# Changing an antibody Fv against a Cupriavidus DUF3077 protein

The target was a DUF3077 domain-containing protein from Cupriavidus, possibly a single domain of it. Its site consisted of a helix bearing both charged and nonpolar side chains, a neighbouring strand and several loop residues.

Target sequence: MTDIEHDDLFRRVGYYDFRAYTQRTSNGLNQGFVLVLHHMMLGTVQSVFRAGKPQAQSAIALAMALEKLQHLVAIAAEDDLPLGSGEQSI

Starting Fv: VH: QVQLVQSGAEVKKPGASVKVSCKASGYNIYEDYTNWMRQAPGQGLEWMGWIQAEYRLAKYADKFQGRVTFTLDTSISTAYMELSRLRSDDTAVYYCAREDSDTFVIDYWGQGTLVTVSS VL: DVVMTQSPLSLPVTLGQPASISCRSSQSLLHSNGITYLHWYLQKPGQSPQLLIYKVSNRFSGVPDRFSGSGSGTDFTLKISRVEAEDVGVYYCMQDSANRATFGQGTKLEIK

The predicted pose of the binder on its target:
Amino acid sequence: MTDIEHDDLFRRVGYYDFRAYTQRTSNGLNQGFVLVLHHMMLGTVQSVFRAGKPQAQSAIALAMALEKLQHLVAIAAEDDLPLGSGEQSI
Amino acid sequence: QVQLVQSGAEVKKPGASVKVSCKASGYNIYEDYTNWMRQAPGQGLEWMGWIQAEYRLAKYADKFQGRVTFTLDTSISTAYMELSRLRSDDTAVYYCAREDSDTFVIDYWGQGTLVTVSS
Amino acid sequence: DVVMTQSPLSLPVTLGQPASISCRSSQSLLHSNGITYLHWYLQKPGQSPQLLIYKVSNRFSGVPDRFSGSGSGTDFTLKISRVEAEDVGVYYCMQDSANRATFGQGTKLEIK
Repeated sequence: MTDIEHDDLFRRVGYYDFRAYTQRTSNGLNQGFVLVLHHMMLGTVQSVFRAGKPQAQSAIALAMALEKLQHLVAIAAEDDLPLGSGEQSI
Repeated sequence: QVQLVQSGAEVKKPGASVKVSCKASGYNIYEDYTNWMRQAPGQGLEWMGWIQAEYRLAKYADKFQGRVTFTLDTSISTAYMELSRLRSDDTAVYYCAREDSDTFVIDYWGQGTLVTVSS
Repeated sequence: DVVMTQSPLSLPVTLGQPASISCRSSQSLLHSNGITYLHWYLQKPGQSPQLLIYKVSNRFSGVPDRFSGSGSGTDFTLKISRVEAEDVGVYYCMQDSANRATFGQGTKLEIK
């Protein structure tokens, strides 16, 4: 069973999964991220996007990640995101 | 001090193409969106689309789909807009603008590039 | 496509008096994330547009506090509490939800 306790933190669009989260930085701040999983026939490609700058409050960092997640979800609803195996970004 | 500096005015004949450049400084053009707008003489603002290098994606307003192409050279921090098959009603000032990828707000604009299309 | 409708299109104002500009969208601008992507720009004569207010009510850096924005759903308002000579120009509302932007027609503010 997929745990979706925070429905706003997770979205599925076609073959893409999006998850917003935060991690603590080495200097004690909070960095927001969006995880993108692209499920393909032979496997899943993972990419991670940083959301905003590190924040003192984890709630603010998470809100920035949620905003970025929603923008990526809207793009994925109209187009395939040309994400690689997470190693290339222009 | 975010700044966008555009190429100079152009005069074109109908049927030609124009390529406007937009050199960005004070921010990372790779991570942010570059939006393009135009404004015909005496008229309002019209959104043309955006390009985002990190996503390797461009979006075009439906009106311009098939006639406009956005490109980007991150090594010289420069965005380009090329509009083909020009007609007289493409006469306008063309603007590039930065959209902050942290806030998703279009905040800083270039100075504009007048493109005149006349027979 | 979201249509943005401004009123009035022409706004003559006496110096020092308040001014108010209305913007209405053809559909709700409230995004599923709880954010409303409605912004206001000023284009002074001979200049590029400059951001005044973003996400309904937030003043951009350097914008005087006599400018304020309000509204929700489909109806939005920009207010200038006391018009100064430097406020002359064309005001545009703009929405950019769903990664596509549309502008209102503009409101030309002039000192009478």

All structures and outcomes described here were predicted by computation, and none was measured. Numbering is sequential along each chain and follows no antibody scheme. Binder residues are marked VH or VL, and all others belong to the target.

The starting Fv, which served as the first lead, lay along the target helix from Glu67 to Glu78. It also reached Phe49 and Arg50 on the strand, and loop residues including Gly52, Asp79, Pro82 and Ile90.

1. The design with VH Y30H, L57K and K59N showed a large loss in predicted affinity. In CDR-H2, VH Lys59 had formed salt bridges with Glu78 and Asp79, while VH Leu57 only grazed Ile75 and Asp79. VH Tyr30 in CDR-H1 had brushed Ile90. The new design could not be placed reliably on the target. Removing the charge opposite the acidic pair was a plausible cause, though the changes were not separated.

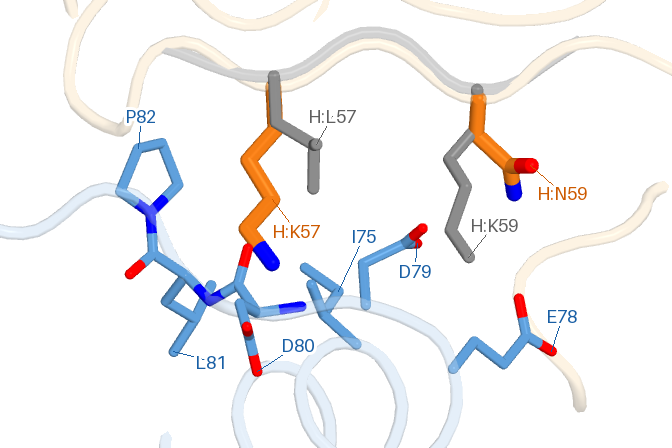
VH L57K and K59N are overlaid on the earlier pose near target Ile75, Glu78 and Asp79, with old side chains gray, new ones orange and target residues blue. Throughout, dashed lines are the polar contacts of just the one model drawn; the description keeps to bonds found in a majority of the models.

2. According to the model, VH R56Q, L57R and F104D likely diminished binding greatly. VH Arg56 in CDR-H2 had hydrogen-bonded to the Pro82 backbone and lain against Pro82, Gln88 and Ile90. VH Phe104 in CDR-H3 had rested on Glu67, Lys68 and His71. No dependable pose emerged, but an aspartate there would trade a broad ring for a negative charge near Glu67.

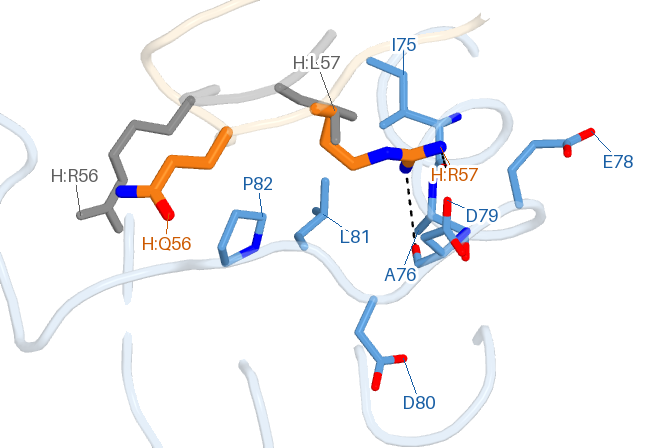
VH L57R and R56Q are shown near target Ile75, Asp79 and Pro82.

3. With VL I35N applied, predicted binding was sharply reduced. VL Ile35 in CDR-L1 had packed against Glu67, and the asparagine design had no trustworthy placement. Glutamate has a nonpolar stem beneath its charged tip, which may suit a hydrocarbon neighbour better than an amide.

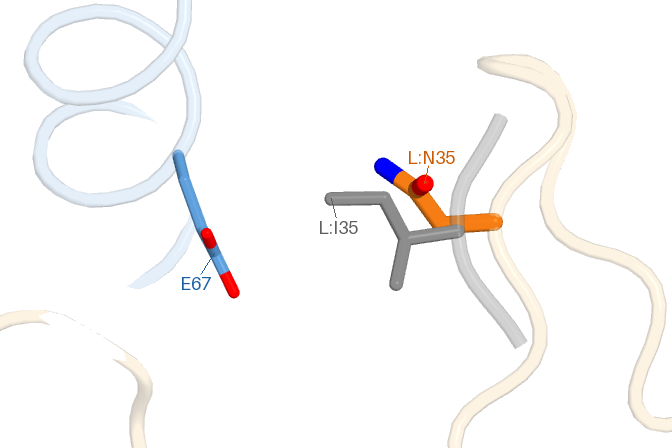
VL I35N is overlaid on the earlier pose beside target Glu67.

4. Under VL N99G, modelled binding was essentially unaffected. VL Asn99 in CDR-L3 had hydrogen-bonded to the His71 backbone and touched Ile75, whereas glycine made no lasting contact. Those interactions apparently added little overall, as can happen when a hydrogen bond merely replaces one to water. The change was not kept.

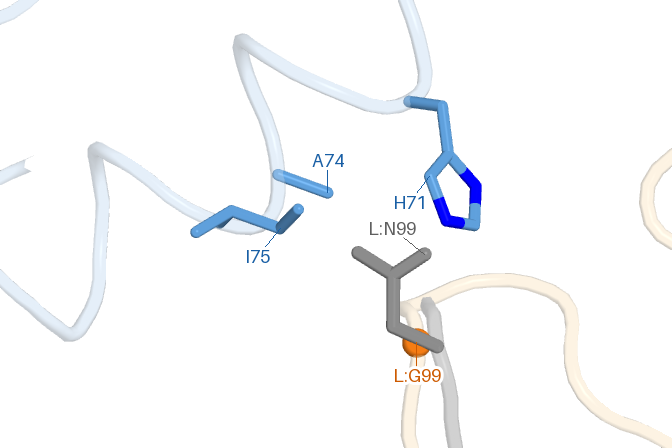
VL N99G is shown with target His71, Ala74 and Ile75.

5. With VH D102Y in place, the binder was predicted to roughly match the current lead. In CDR-H3, the aspartate had contacted Gly52 and hydrogen-bonded to its backbone. Tyrosine gave up that bond but lay against Gly52 and Lys53, perhaps an even exchange. The lead kept its aspartate.

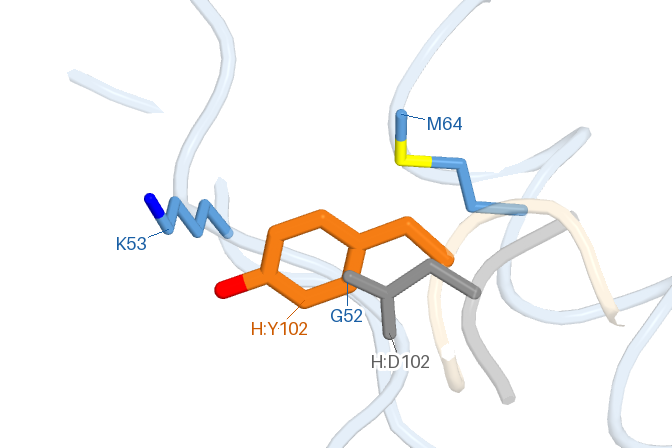
VH D102Y is shown with target Gly52, Lys53 and Met64.

6. VH F104G brought a large loss in computed affinity. Glycine removed the ring that had covered Glu67, Lys68 and His71, leaving no reliable pose. This single change showed that the position mattered, probably through its packing on the helix, although glycine can also loosen a loop.

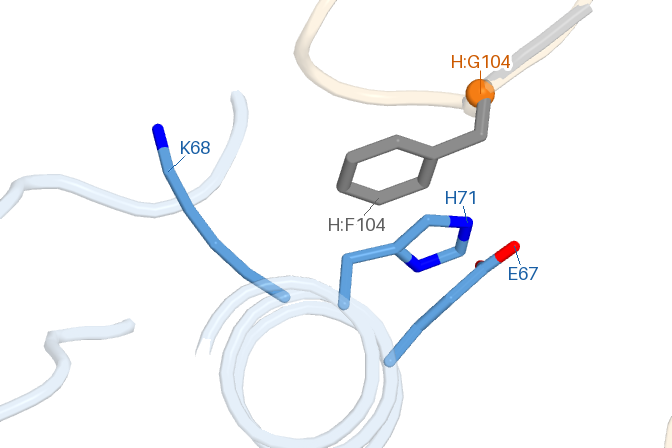
VH F104G is overlaid on the earlier pose against target Glu67, Lys68 and His71.

7. The model indicated that VH Y30N and F104E with VL N99V weakened binding severely. The complex was too uncertain to read new contacts from. Putting an acid in place of VH Phe104, next to Glu67, was a likely contributor, but effects from the other changes could not be excluded.

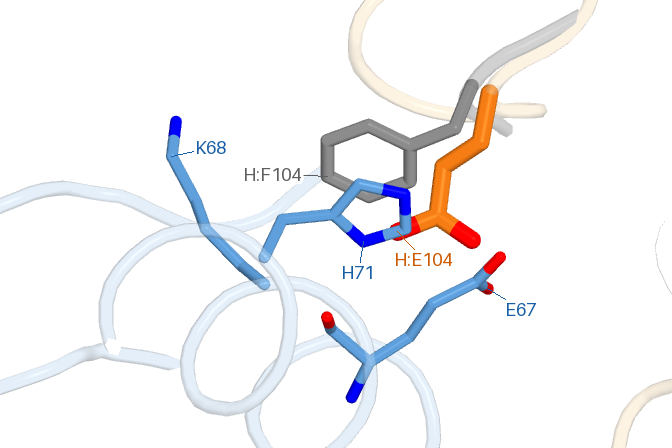
VH F104E is overlaid on the earlier pose near target Glu67, Lys68 and His71.

8. With VH A53I, E54V and Y55V applied, expected binding fell steeply. In CDR-H2, VH Ala53 had skimmed Ile90, VH Glu54 had met Phe49, and VH Tyr55 had covered Phe49, Leu72 and Ile75. No convincing pose remained. Consecutive beta-branched residues may have distorted the loop, or valine may have been too short for this nonpolar patch.

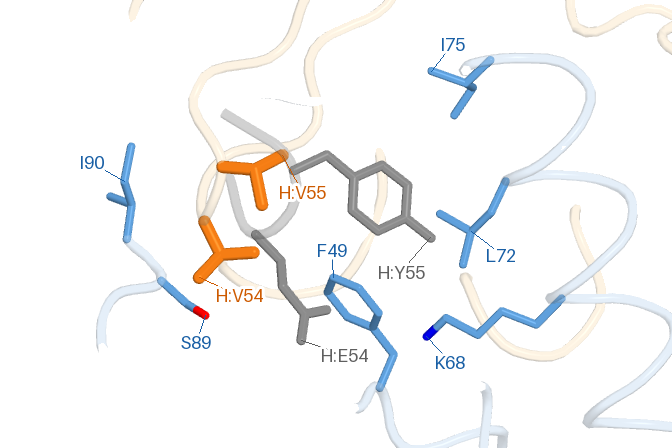
VH Y55V and E54V are overlaid on the earlier pose near target Phe49, Leu72 and Ile75.

9. Under VH F104I, predicted binding was far worse. Isoleucine kept the position nonpolar, yet the Fv could no longer be positioned with confidence. The surface formed by Glu67, Lys68 and His71 therefore seemed to need the reach or flat shape of phenylalanine as well.

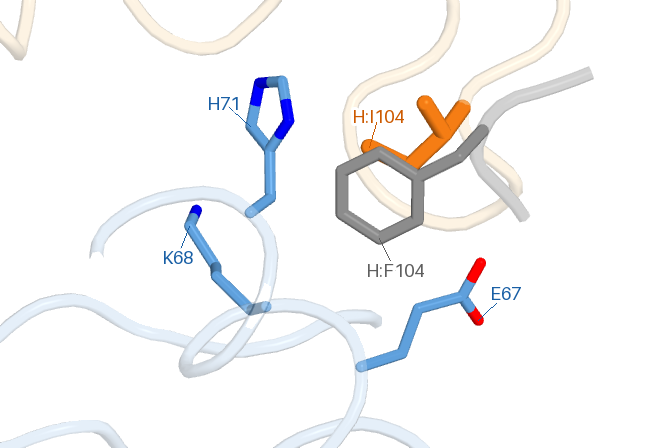
VH F104I is shown with target Glu67, Lys68 and His71.

10. With VL I35V in place, the binder was predicted to fall far short of the current lead. Valine is only one carbon smaller than the isoleucine that had touched Glu67, but it gave no dependable pose. Together with the asparagine result, this suggested a need for nonpolar bulk, though so modest a contact did not explain the size of the loss.

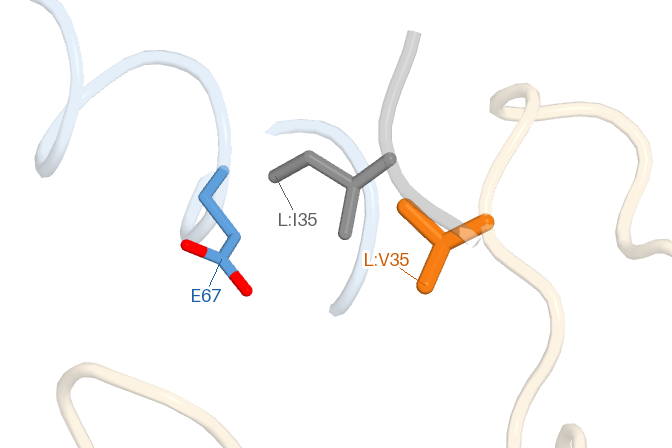
VL I35V is shown beside target Glu67.

11. The design with VH W50M, R56D and F104Y lost predicted affinity. It replaced the CDR-H2 tryptophan resting on Ile75, reversed the charge beside Pro82, and added a hydroxyl to the ring on the helix. Its placement was uncertain, and no single change could be blamed.

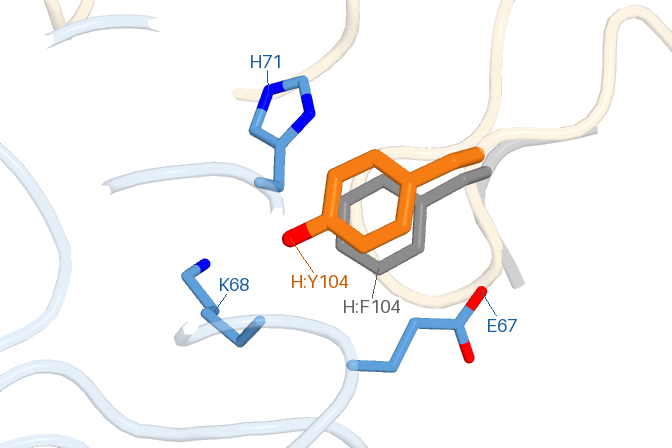
VH F104Y is shown with target Glu67, Lys68 and His71.

12. By the model's account, VL N33S likely enhanced binding. The CDR-L1 asparagine had pressed against Gln70, which the smaller serine scarcely reached. The contacts did not explain the gain, although relief of crowding was one possibility. This design became the current lead.

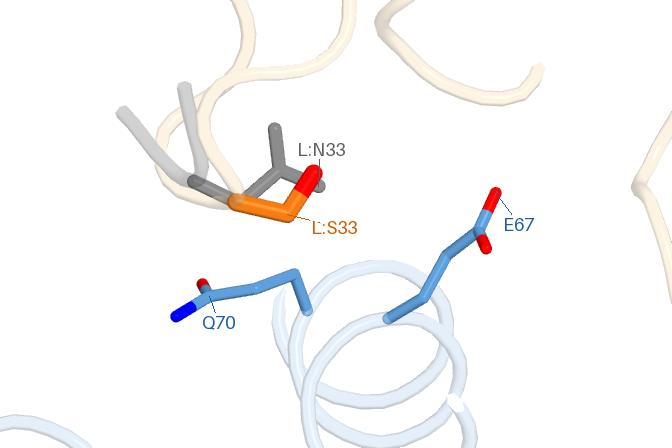
VL N33S is shown with target Glu67 and Gln70.

13. With VH Y55L and S101E and VL D96I applied, predicted binding was enhanced. VH Leu55 held on to Phe49 and Leu72 but no longer met Ile75. In CDR-H3, VH Glu101 formed a salt bridge with Lys68, where serine had lacked a stable partner. VL position 96 in CDR-L3 made no consistent target contact before or after.
Elsewhere, VH Ile51 gained packing with Ile90, VH Leu57 with Asp79 and VL Ala98 with His71, while VL Tyr37 lost its packing with His71. The new charge pair may have helped, but no change was tested alone. All three were carried forward in the new lead.

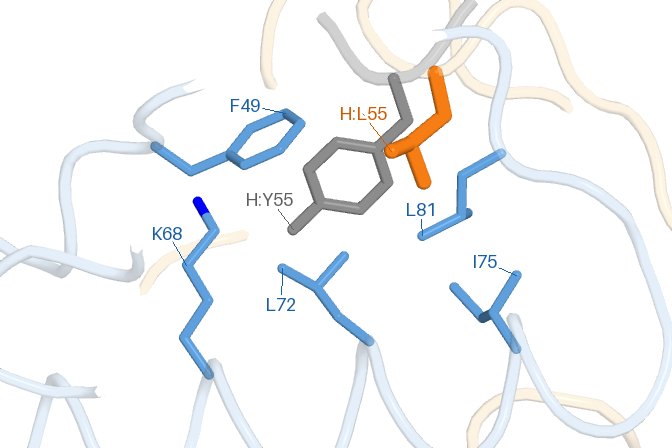
VH Y55L is shown with target Phe49, Leu72 and Ile75.

14. Under VH F104Y alone, modelled binding was worse than in the current lead. Tyrosine still lay on Glu67, Lys68 and His71. VH Glu54 gained a salt bridge with Lys68 and VH Asp102 reached Met64, while VL Tyr37 stopped packing against Glu67. The added hydroxyl may have been costly to bury or may have shifted neighbouring side chains.

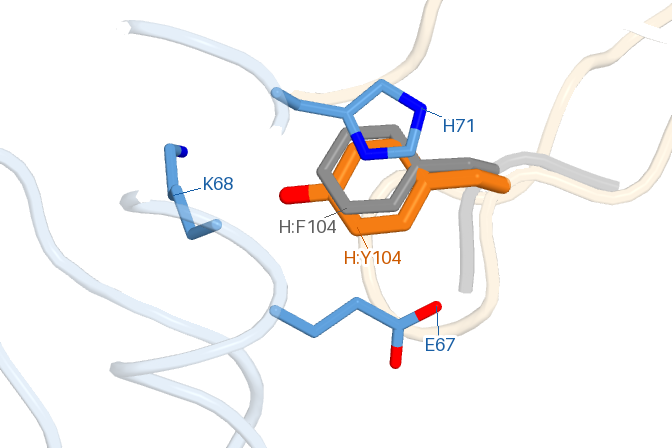
VH F104Y is shown against target Glu67, Lys68 and His71.

15. VH K59H produced a large loss in computed affinity. The salt bridges to Glu78 and Asp79 gave way to a hydrogen bond with Asp79. VH Glu54 also left Phe49 and VL Ala98 left Ile75, while VH Arg56 gained a salt bridge with Glu87. Histidine, shorter than lysine and mostly neutral, was probably a poor partner for adjacent acids.

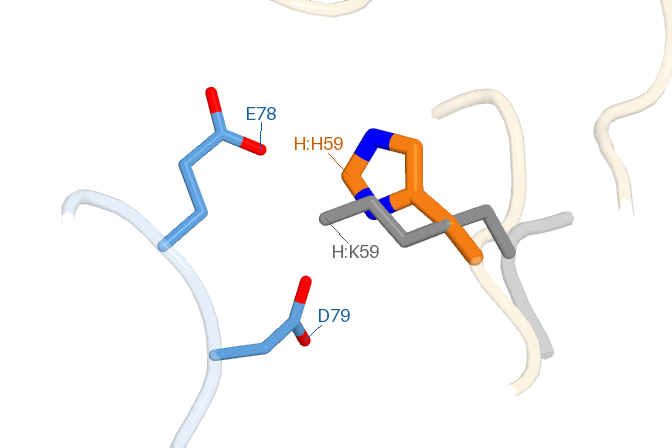
VH K59H is shown with target Glu78 and Asp79.

16. The model suggested that VH L55Y, E99M and E101S greatly diminished binding. VH Tyr55 regained Ile75, but VH Trp50 lost it. VH Ser101 only brushed Lys68, and VH Asp102 moved its salt bridge from Lys53 to Lys68. In CDR-H3, VH Glu99 had lightly touched His71, whereas methionine found no steady partner. Because two reversions came with a new change, the loss could not be assigned to the reversions alone.

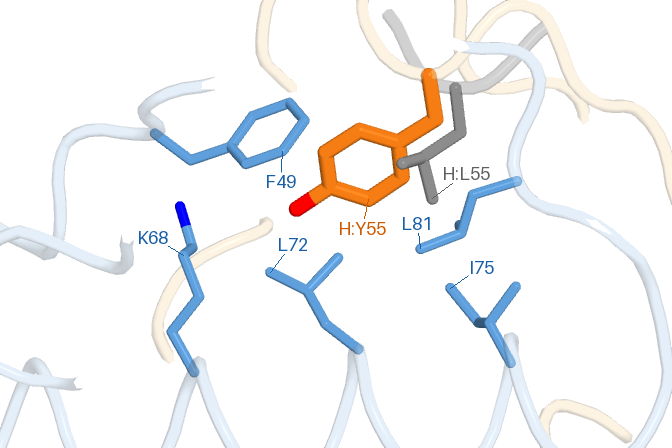
VH L55Y is shown with target Phe49, Leu72 and Ile75.

17. With VL N99I applied, expected binding was reduced. In the current lead, VL Asn99 hydrogen-bonded to the Ala74 backbone and leaned on Glu78. Isoleucine lost that bond and packed against Ala74, Ile75 and Glu78, while VL Ala98 lost Ile75. Since glycine had been tolerated in the starting design, awkward bulk seemed a likelier cause than the missing bond alone.

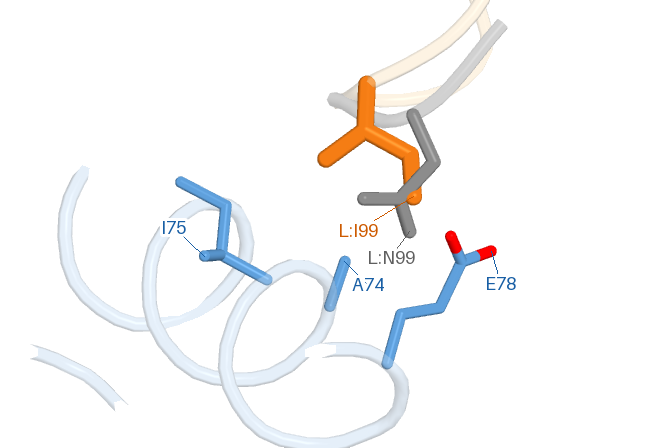
VL N99I is shown with target Ala74, Ile75 and Glu78.

The best overall was design 13, which carried VH Y55L and S101E with VL N33S and D96I. It was predicted to bind far better than the starting Fv, and its interface was modelled with moderate confidence.

Final Fv: VH: QVQLVQSGAEVKKPGASVKVSCKASGYNIYEDYTNWMRQAPGQGLEWMGWIQAELRLAKYADKFQGRVTFTLDTSISTAYMELSRLRSDDTAVYYCAREDEDTFVIDYWGQGTLVTVSS VL: DVVMTQSPLSLPVTLGQPASISCRSSQSLLHSSGITYLHWYLQKPGQSPQLLIYKVSNRFSGVPDRFSGSGSGTDFTLKISRVEAEDVGVYYCMQISANRATFGQGTKLEIK

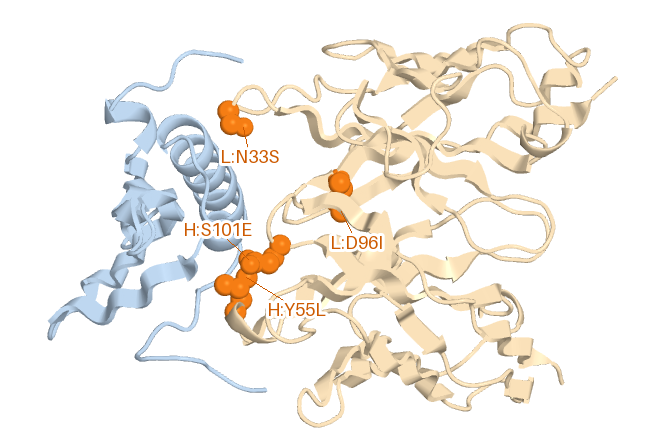
The whole final complex is shown with the target pale blue, the binder pale orange and side chains that differ from the start as orange spheres.

The predictions favored phenylalanine at VH 104 against the target helix, lysine at VH 59 opposite Glu78 and Asp79, and isoleucine at VL 35 beside Glu67. They preferred a small serine at VL 33 near Gln70. As a group, they also favored leucine at VH 55 on Phe49 and Leu72, glutamate at VH 101 facing Lys68, and isoleucine at VL 96.

They disfavored removing or hydroxylating the VH 104 ring, replacing the VH 59 lysine with histidine, making VL 35 smaller or polar, and putting a bulky isoleucine at VL 99. Glycine at VL 99 and tyrosine at VH 102 were tolerated in the starting design but offered no predicted gain.